# Swapping side chains on a minibinder for a YdhG-like protein

The starting design is a 77-residue minibinder that sets two strands and nearby loops against the helices and loops of its target, a YdhG-like domain-containing protein from Flavobacteriales. All structures and binding outcomes here come from computation, not measurement.

Target sequence: MNLESVIEKRGEHCAEELRFTRNLILSSHLGINESIKYGLPFFSLKRIMAYMDVQKGKPIVAFMNGTKFGELSKELDFTGRKRVGHFSLANLNEKRHEILCALIDVAIEYDLGNH

Starting binder: MSADEQLIALLEEFSKKAGISEEDYNELRRKGLIALEKAQKTGNLKAVVVAGFQFTIKYDKEKGEVKLRVIKVREVN

Structure prediction before any mutation:
């Protein structure tokens, strides 16, 4: 089971955003592995760092340690969660794309750091 | 320079450096121009995948500028 399975079951209308973000995450560090858990694509280095989902018809990327990203944590939605932050993949303009890249970078740095 | 001409110049530059075949370059140009039209209409990023690369196309309406980001698409099992 892979990203295409998630698209088929949950969000064909979100396919471009999910594929784009998957490729972006995987290209940000060669050590990143993709796996399927709970029917969702998860991304890991030393530990699981992120996953993608479709919630209420909208694509999101979730960062497992989103509270730990300093000022960038402000870009994430933590509603109902203690540590996992969601970032919407809908309507990515240039600014929001730059924020997404920064979030992926800090998530990688956090995973590779001591904590 | 028109948005189309900007994109073509960017795609040509990358294709020469990356050694993309003429056949793949023709596909890239065709798909890229369609994606640019959509990016101009929606204001969103649009991406195409050709020859194992993901080309992300951005259009800045205020400056009339096309920007391109290219990443290698990894295969995963």
């Amino acid at each position: 089971m892979n990203l295409e399975s998630v698209i088929e079951k949950r969000g064909e209308h979100c396919a471009e955003e999910l594929r784009f973000t998957r490729n972006l995450i995987l290209s940000s560090h060669l050590g990143i592995n993709e796996s399927i858990k709970y029917g969702l694509p998860f991304f890991s280095l030393k530990r699981i760092m992120a996953y993608m989902d479709v919630q209420k018809g909208k694509p999101i990327v979730a960062f497992m340690n989103g509270t730990k990203f300093g000022e960038l944590s402000k870009e994430l939605d933590f509603t109902g969660r203690k540590r996992v932050g969601h970032f919407s993949l809908a309507n990515l303009n240039e600014k929001r794309h730059e924020i997404l890249c920064a979030l992926i970078d800090v998530a990688i740095e956090y995973d590779l750091g001591n904590h | 320079m028109s948005a189309d001409e900007q994109l073509i110049a960017l795609l040509e530059e990358f294709s020469k450096k990356a050694g993309i075949s003429e056949e793949d370059y023709n596909e890239l140009r065709r798909k890229g121009l369609i994606a640019l039209e959509k990016a101009q209409k929606t204001g969103n990023l649009k991406a195409v995948v050709v020859a194992g690369f993901q080309f992300t196309i951005k259009y800045d309406k205020e400056k009339g500028e096309v920007k391109l980001r290219v990443i290698k698409v990894r295969e995963v099992n």

The binder's second strand crosses target F20 and N23 and reaches E94 and H97. One binder loop lies beside target N91 and L92, and another beside L26 and L30. Every swap is in the binder, and each mutant is made from, and compared with, the best design so far.

## R74→D

What happens when this loop arginine becomes aspartate? Predicted affinity falls. R74 hydrogen-bonds to the backbone of target L26, H29, L30 and I32 and rests against L26 and L30. Short, negative aspartate probably cannot serve those backbone carbonyls, and the mutant has no reliable modelled placement.

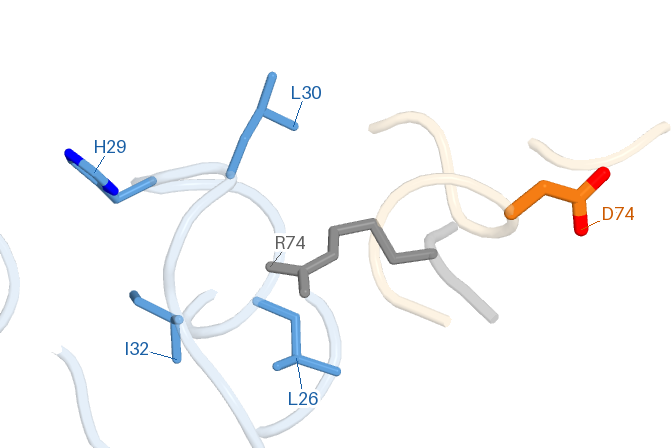
R74→D laid onto the earlier pose near target L26, H29, L30 and I32, with the old side chain gray, the new one orange and target residues blue. Each close-up shows one of several predicted models, with close polar atoms joined by dashes; the text counts only contacts that most of the models share.

## I71→T

How does threonine fare on the third strand? It comes out behind in the prediction. I71 lies against target N23 and S27, whereas the mutant's position is uncertain. Threonine keeps the branching but may offer too little nonpolar surface.

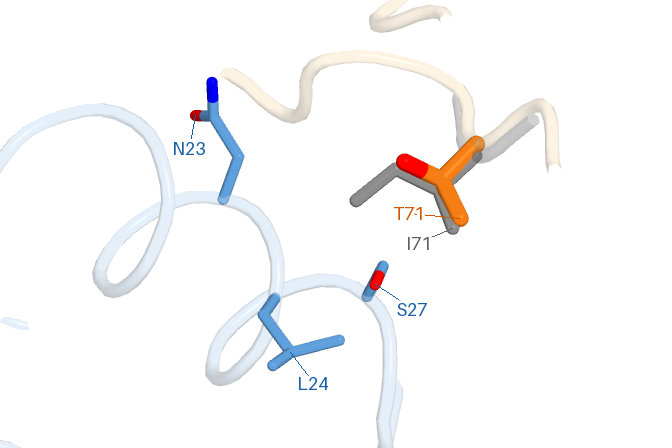
I71→T beside target N23, L24 and S27.

## V73→T

What about threonine at loop position 73? The swap is predicted to be neutral, and V73 stays. Both residues touch target N23. They are nearly the same shape, which likely explains why the hydroxyl is tolerated.

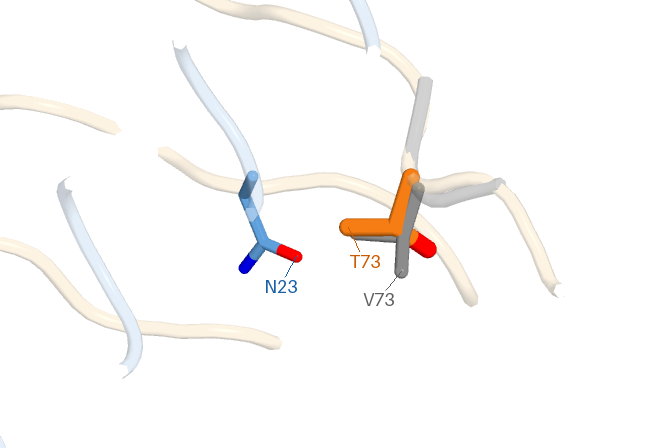
V73→T beside target N23.

## Q54→M

What does methionine do on the second strand? It is predicted to be deleterious. Q54 nestles against target F20 and N23, hydrogen-bonding to the F20 backbone and to N23. Methionine has similar length but no amide for those bonds, a plausible reason the model cannot settle on a binding mode.

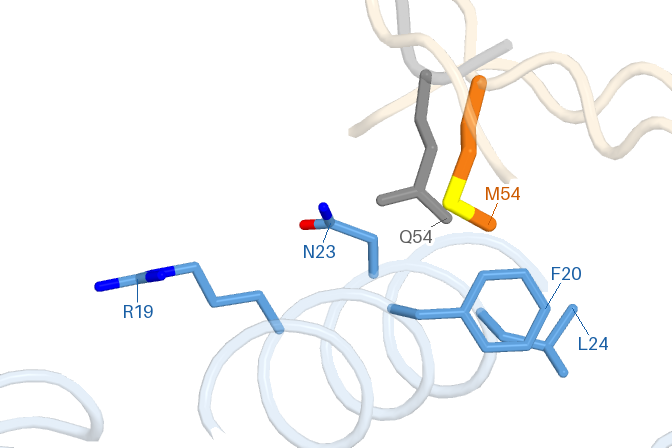
Q54→M among target R19, F20, N23 and L24.

## A47→L + R74→Y

How do leucine on the first strand and tyrosine in the loop work together? The pair comes out behind in the prediction, with no dependable pose. A47 only grazes target F20, while tyrosine is unlikely to reproduce R74's backbone bonds. That loss could suffice, but the swaps cannot be judged separately.

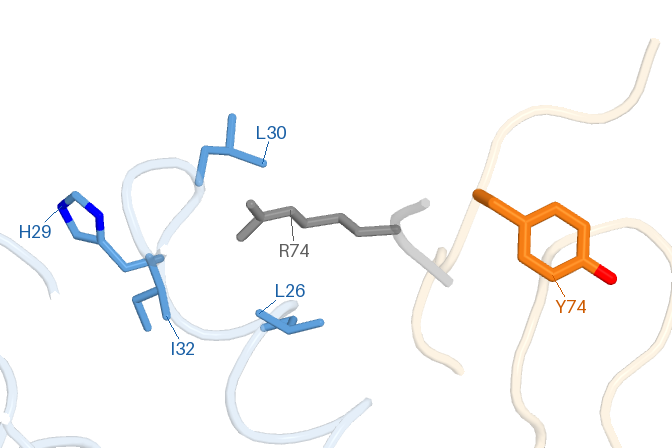
R74→Y laid onto the earlier pose near target L26, H29, L30 and I32.

## R74→L

What if position 74 is purely hydrophobic? Predicted affinity drops, and the complex becomes uncertain. Leucine could in principle lean on target L26 and L30, but its side chain makes no hydrogen bonds. Arginine's polar tip therefore seems to matter.

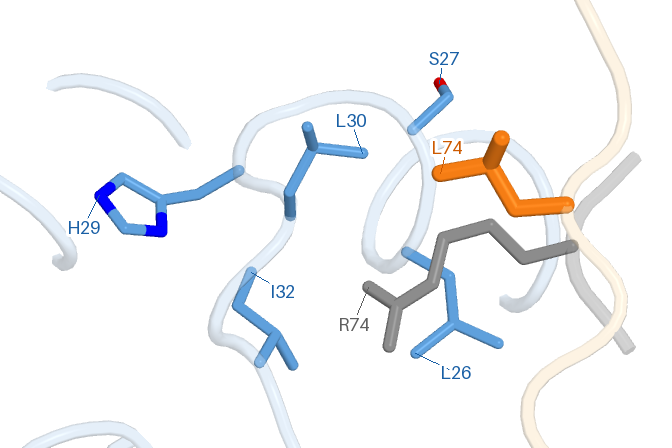
R74→L near target L26, S27, H29, L30 and I32.

## V73→N

How does an amide do at position 73? This mutant falls behind in the prediction and cannot be placed reliably. Threonine preserved valine's contact with target N23, so the trouble may be asparagine's greater polarity or its lack of branching next to the backbone.

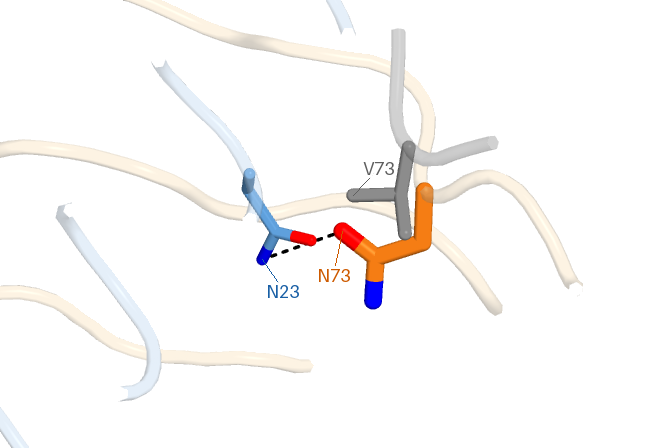
V73→N beside target N23.

## A47→W

What comes of a large aromatic on the first strand? Predicted affinity rises, and this becomes the best design so far. Where alanine hardly reached target F20, tryptophan spreads over E16, E17 and F20. Its broad ring probably covers helix surface that was left open.

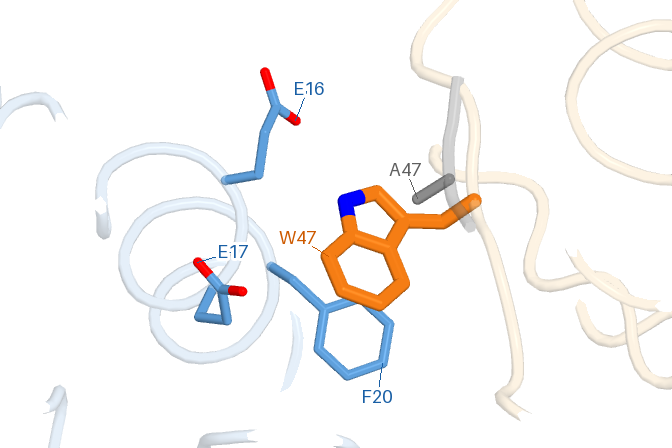
A47→W beside target E16, E17 and F20.

## R74→D in the W47 design

How does aspartate fare with tryptophan in place? It comes out far behind in the prediction, again without a trustworthy pose. W47 apparently cannot make up for losing arginine's bonds to the target backbone at L26, H29, L30 and I32.

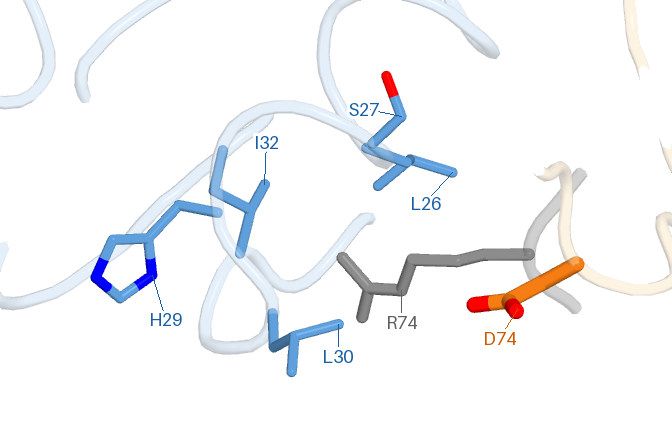
R74→D near target L26, S27, H29, L30 and I32.

## N44→H + I71→H

What do histidines in a loop and on the third strand bring? The pair is predicted to be strongly deleterious. N44 sits against target N91 and L92, and I71 against N23 and S27. The mutant's placement is unresolved; a rigid, polar ring may fit poorly at either site or both.

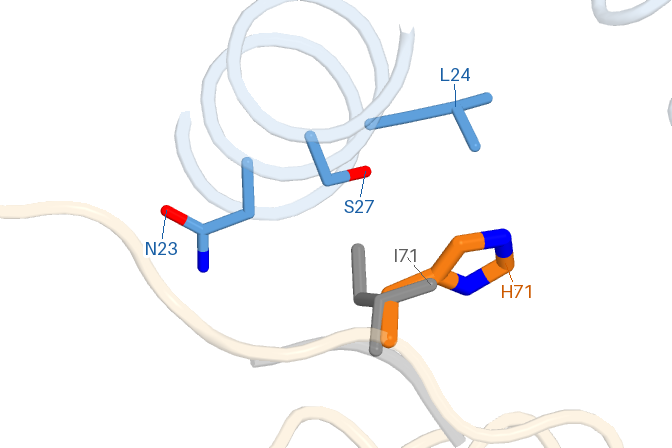
I71→H beside target N23, L24 and S27.

## L45→K + K58→R

What follows from lysine in the loop and arginine on the second strand? Predicted affinity falls sharply, leaving no credible pose. L45 tucks against target F20, L92 and H97 and shares a backbone hydrogen bond with L92. K58 touches E94 and hydrogen-bonds to H97. Putting charge in leucine's largely nonpolar site looks costly, though bulkier arginine may contribute.

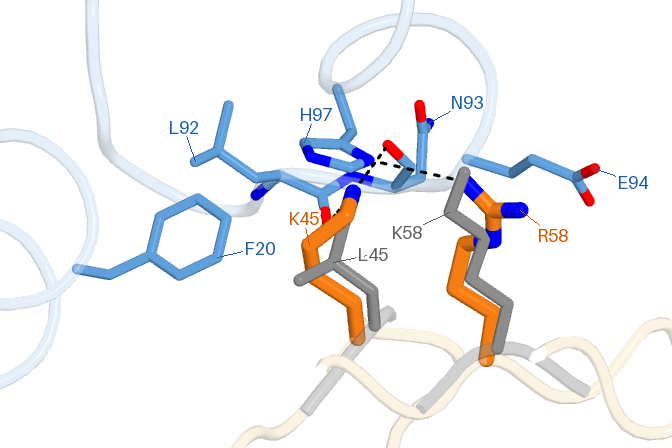
L45→K + K58→R among target F20, L92, N93, E94 and H97.

## V49→D + Q54→K

How do opposite charges on the first and second strands fare? They land far behind in the prediction, with the binder's position in doubt. V49 only brushes target N23, whereas Q54 hydrogen-bonds to N23 and the F20 backbone. Losing that amide is a likely cause, but the aspartate could also hurt.

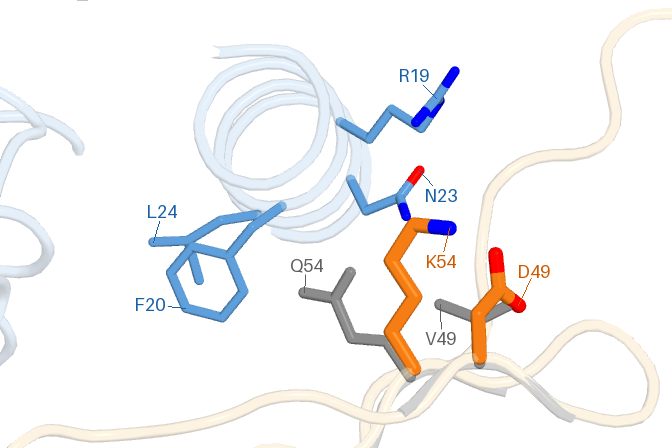
V49→D + Q54→K laid onto the earlier pose near target R19, F20, N23 and L24.

## K58→S

What happens when this second-strand lysine shrinks to serine? Predicted affinity rises sharply, giving a new best design so far. K58 lay against target E94 and H97 and hydrogen-bonded to H97; S58 hydrogen-bonds to E94 instead. Binder R69 also gains salt bridges to target E94 and E98, and binder L45 meets target N93. The shorter side chain may give its neighbours room to settle.

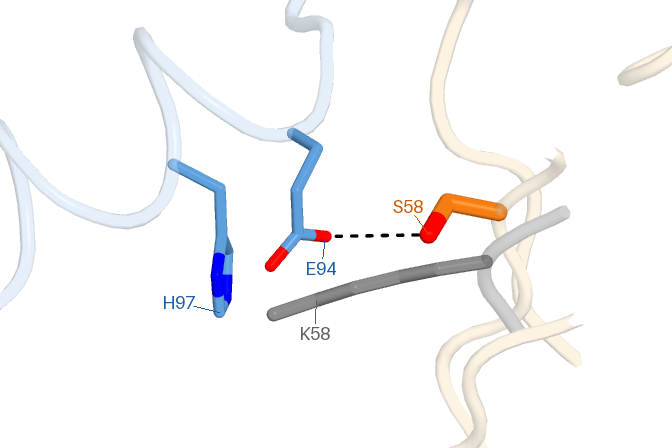
K58→S beside target E94 and H97.

## R74→N

What does a neutral amide do at position 74? It is predicted to be deleterious. Asparagine keeps a hydrogen bond to the target L26 backbone but loses those to H29, L30 and I32, along with arginine's nonpolar contacts. It seems too short to span the site.

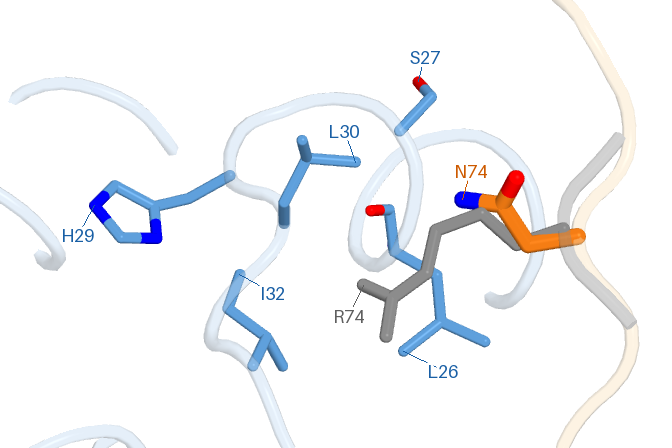
R74→N near target L26, S27, H29, L30 and I32.

## R74→E

How about glutamate, longer and negatively charged? Predicted affinity drops steeply. E74 makes only glancing contact with target R22, and the backbone bonds are gone. A carboxylate normally cannot donate hydrogen bonds to carbonyls, so its length probably counts for little.

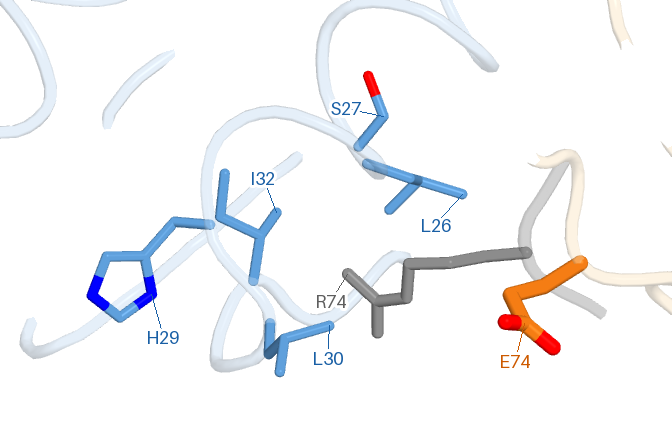
R74→E near target L26, S27, H29, L30 and I32.

## T56→I + V73→I

What do isoleucines on the second strand and in the loop achieve? Together they come out ahead in the prediction and are carried forward. Position 56 still touches target F20 and position 73 still touches N23, while binder I71 loses contact with target S27. Extra nonpolar surface may help, but the contacts do not explain the gain or show which swap supplies it.

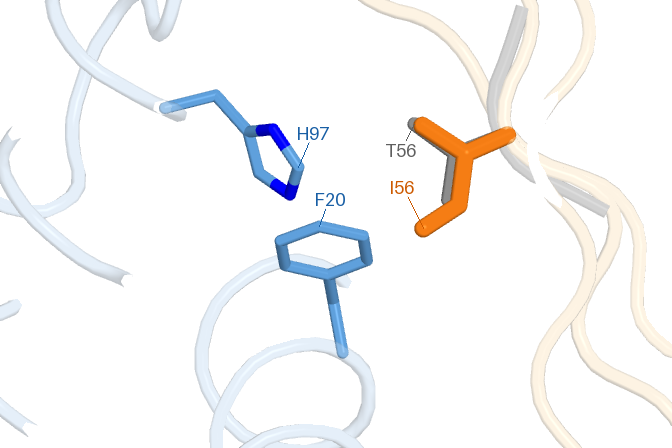
T56→I beside target F20 and H97.

## Q54→K

What does lysine do here on its own? The swap is predicted to be highly deleterious, and no convincing pose emerges. Glutamine can both donate and accept hydrogen bonds at target F20 and N23. Lysine only donates, and it brings a charge that may be costly to bury.

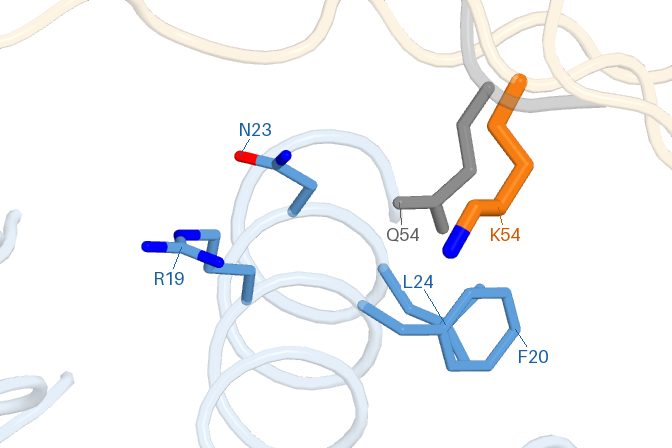
Q54→K among target R19, F20, N23 and L24.

## Q54→I

How does a branched hydrophobe fare at the same position? It comes out far behind in the prediction. I54 still touches target F20 and N23, but the hydrogen bonds vanish, and binder I71 loses contact with target L24. As with methionine, nonpolar bulk seems a poor substitute for the amide.

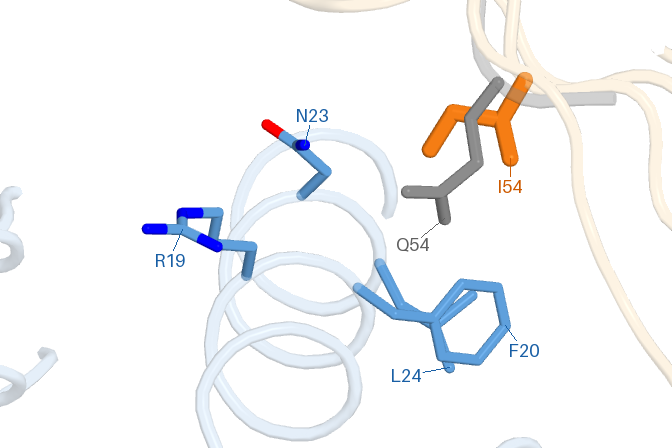
Q54→I among target R19, F20, N23 and L24.

## L45→I

What changes when this loop leucine becomes its isomer? The swap is predicted to be beneficial and is kept. By now L45 touches target L92, E94 and H97. I45 trades E94 for F20 and keeps the backbone bond to L92, while binder I56 gains contact with target H97. The shifted branch probably suits this nonpolar cluster.

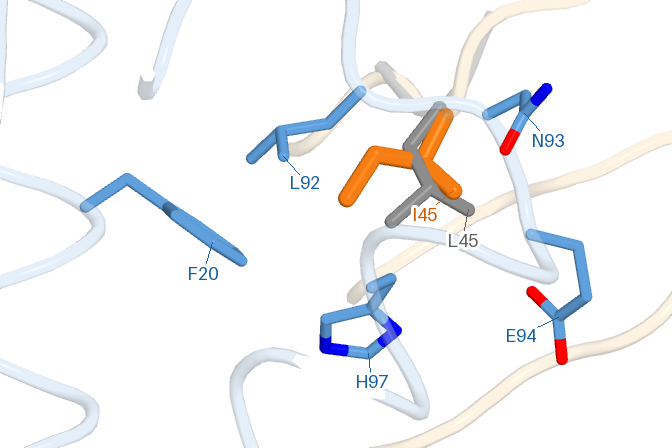
L45→I among target F20, L92, N93, E94 and H97.

## The resulting design

The best design overall carries L45→I + A47→W + T56→I + K58→S + V73→I. It comes out far ahead of the start in the prediction, with a confidently modelled interface.

Final binder: MSADEQLIALLEEFSKKAGISEEDYNELRRKGLIALEKAQKTGNIKWVVVAGFQFIISYDKEKGEVKLRVIKIREVN

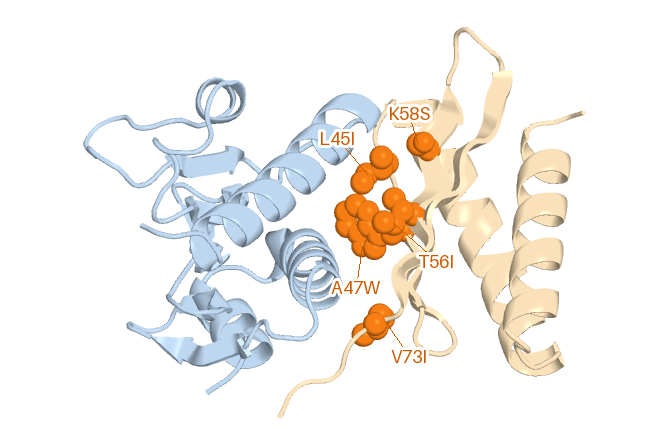
The final complex, with the target pale blue, the binder pale orange and the side chains that differ from the start as orange spheres.

## What this target wants from a binder

The predictions favor two polar anchors on the binder: R74, bonding to the target backbone at L26, H29, L30 and I32, and Q54, bonding to target F20 and N23. Every replacement tried at either position lowers predicted affinity, whether charged, polar or hydrophobic.

Around target F20, they favor nonpolar cover: a broad aromatic at binder position 47, and isoleucine at 45, which also meets target L92 and H97. Isoleucines at 56 and 73 are favored as a pair. Position 58 does best with a small serine that hydrogen-bonds to target E94. The R69 salt bridges that arrive with it are absent from the final model, where R69 rests against target H97, so they may be dispensable.

Binder position 71, finally resting on target L24, is best left as isoleucine, and position 73 tolerates threonine but not asparagine. The predictions also discourage charge at 45 or 49 and histidine at 44 or 71, although those swaps appear only in pairs.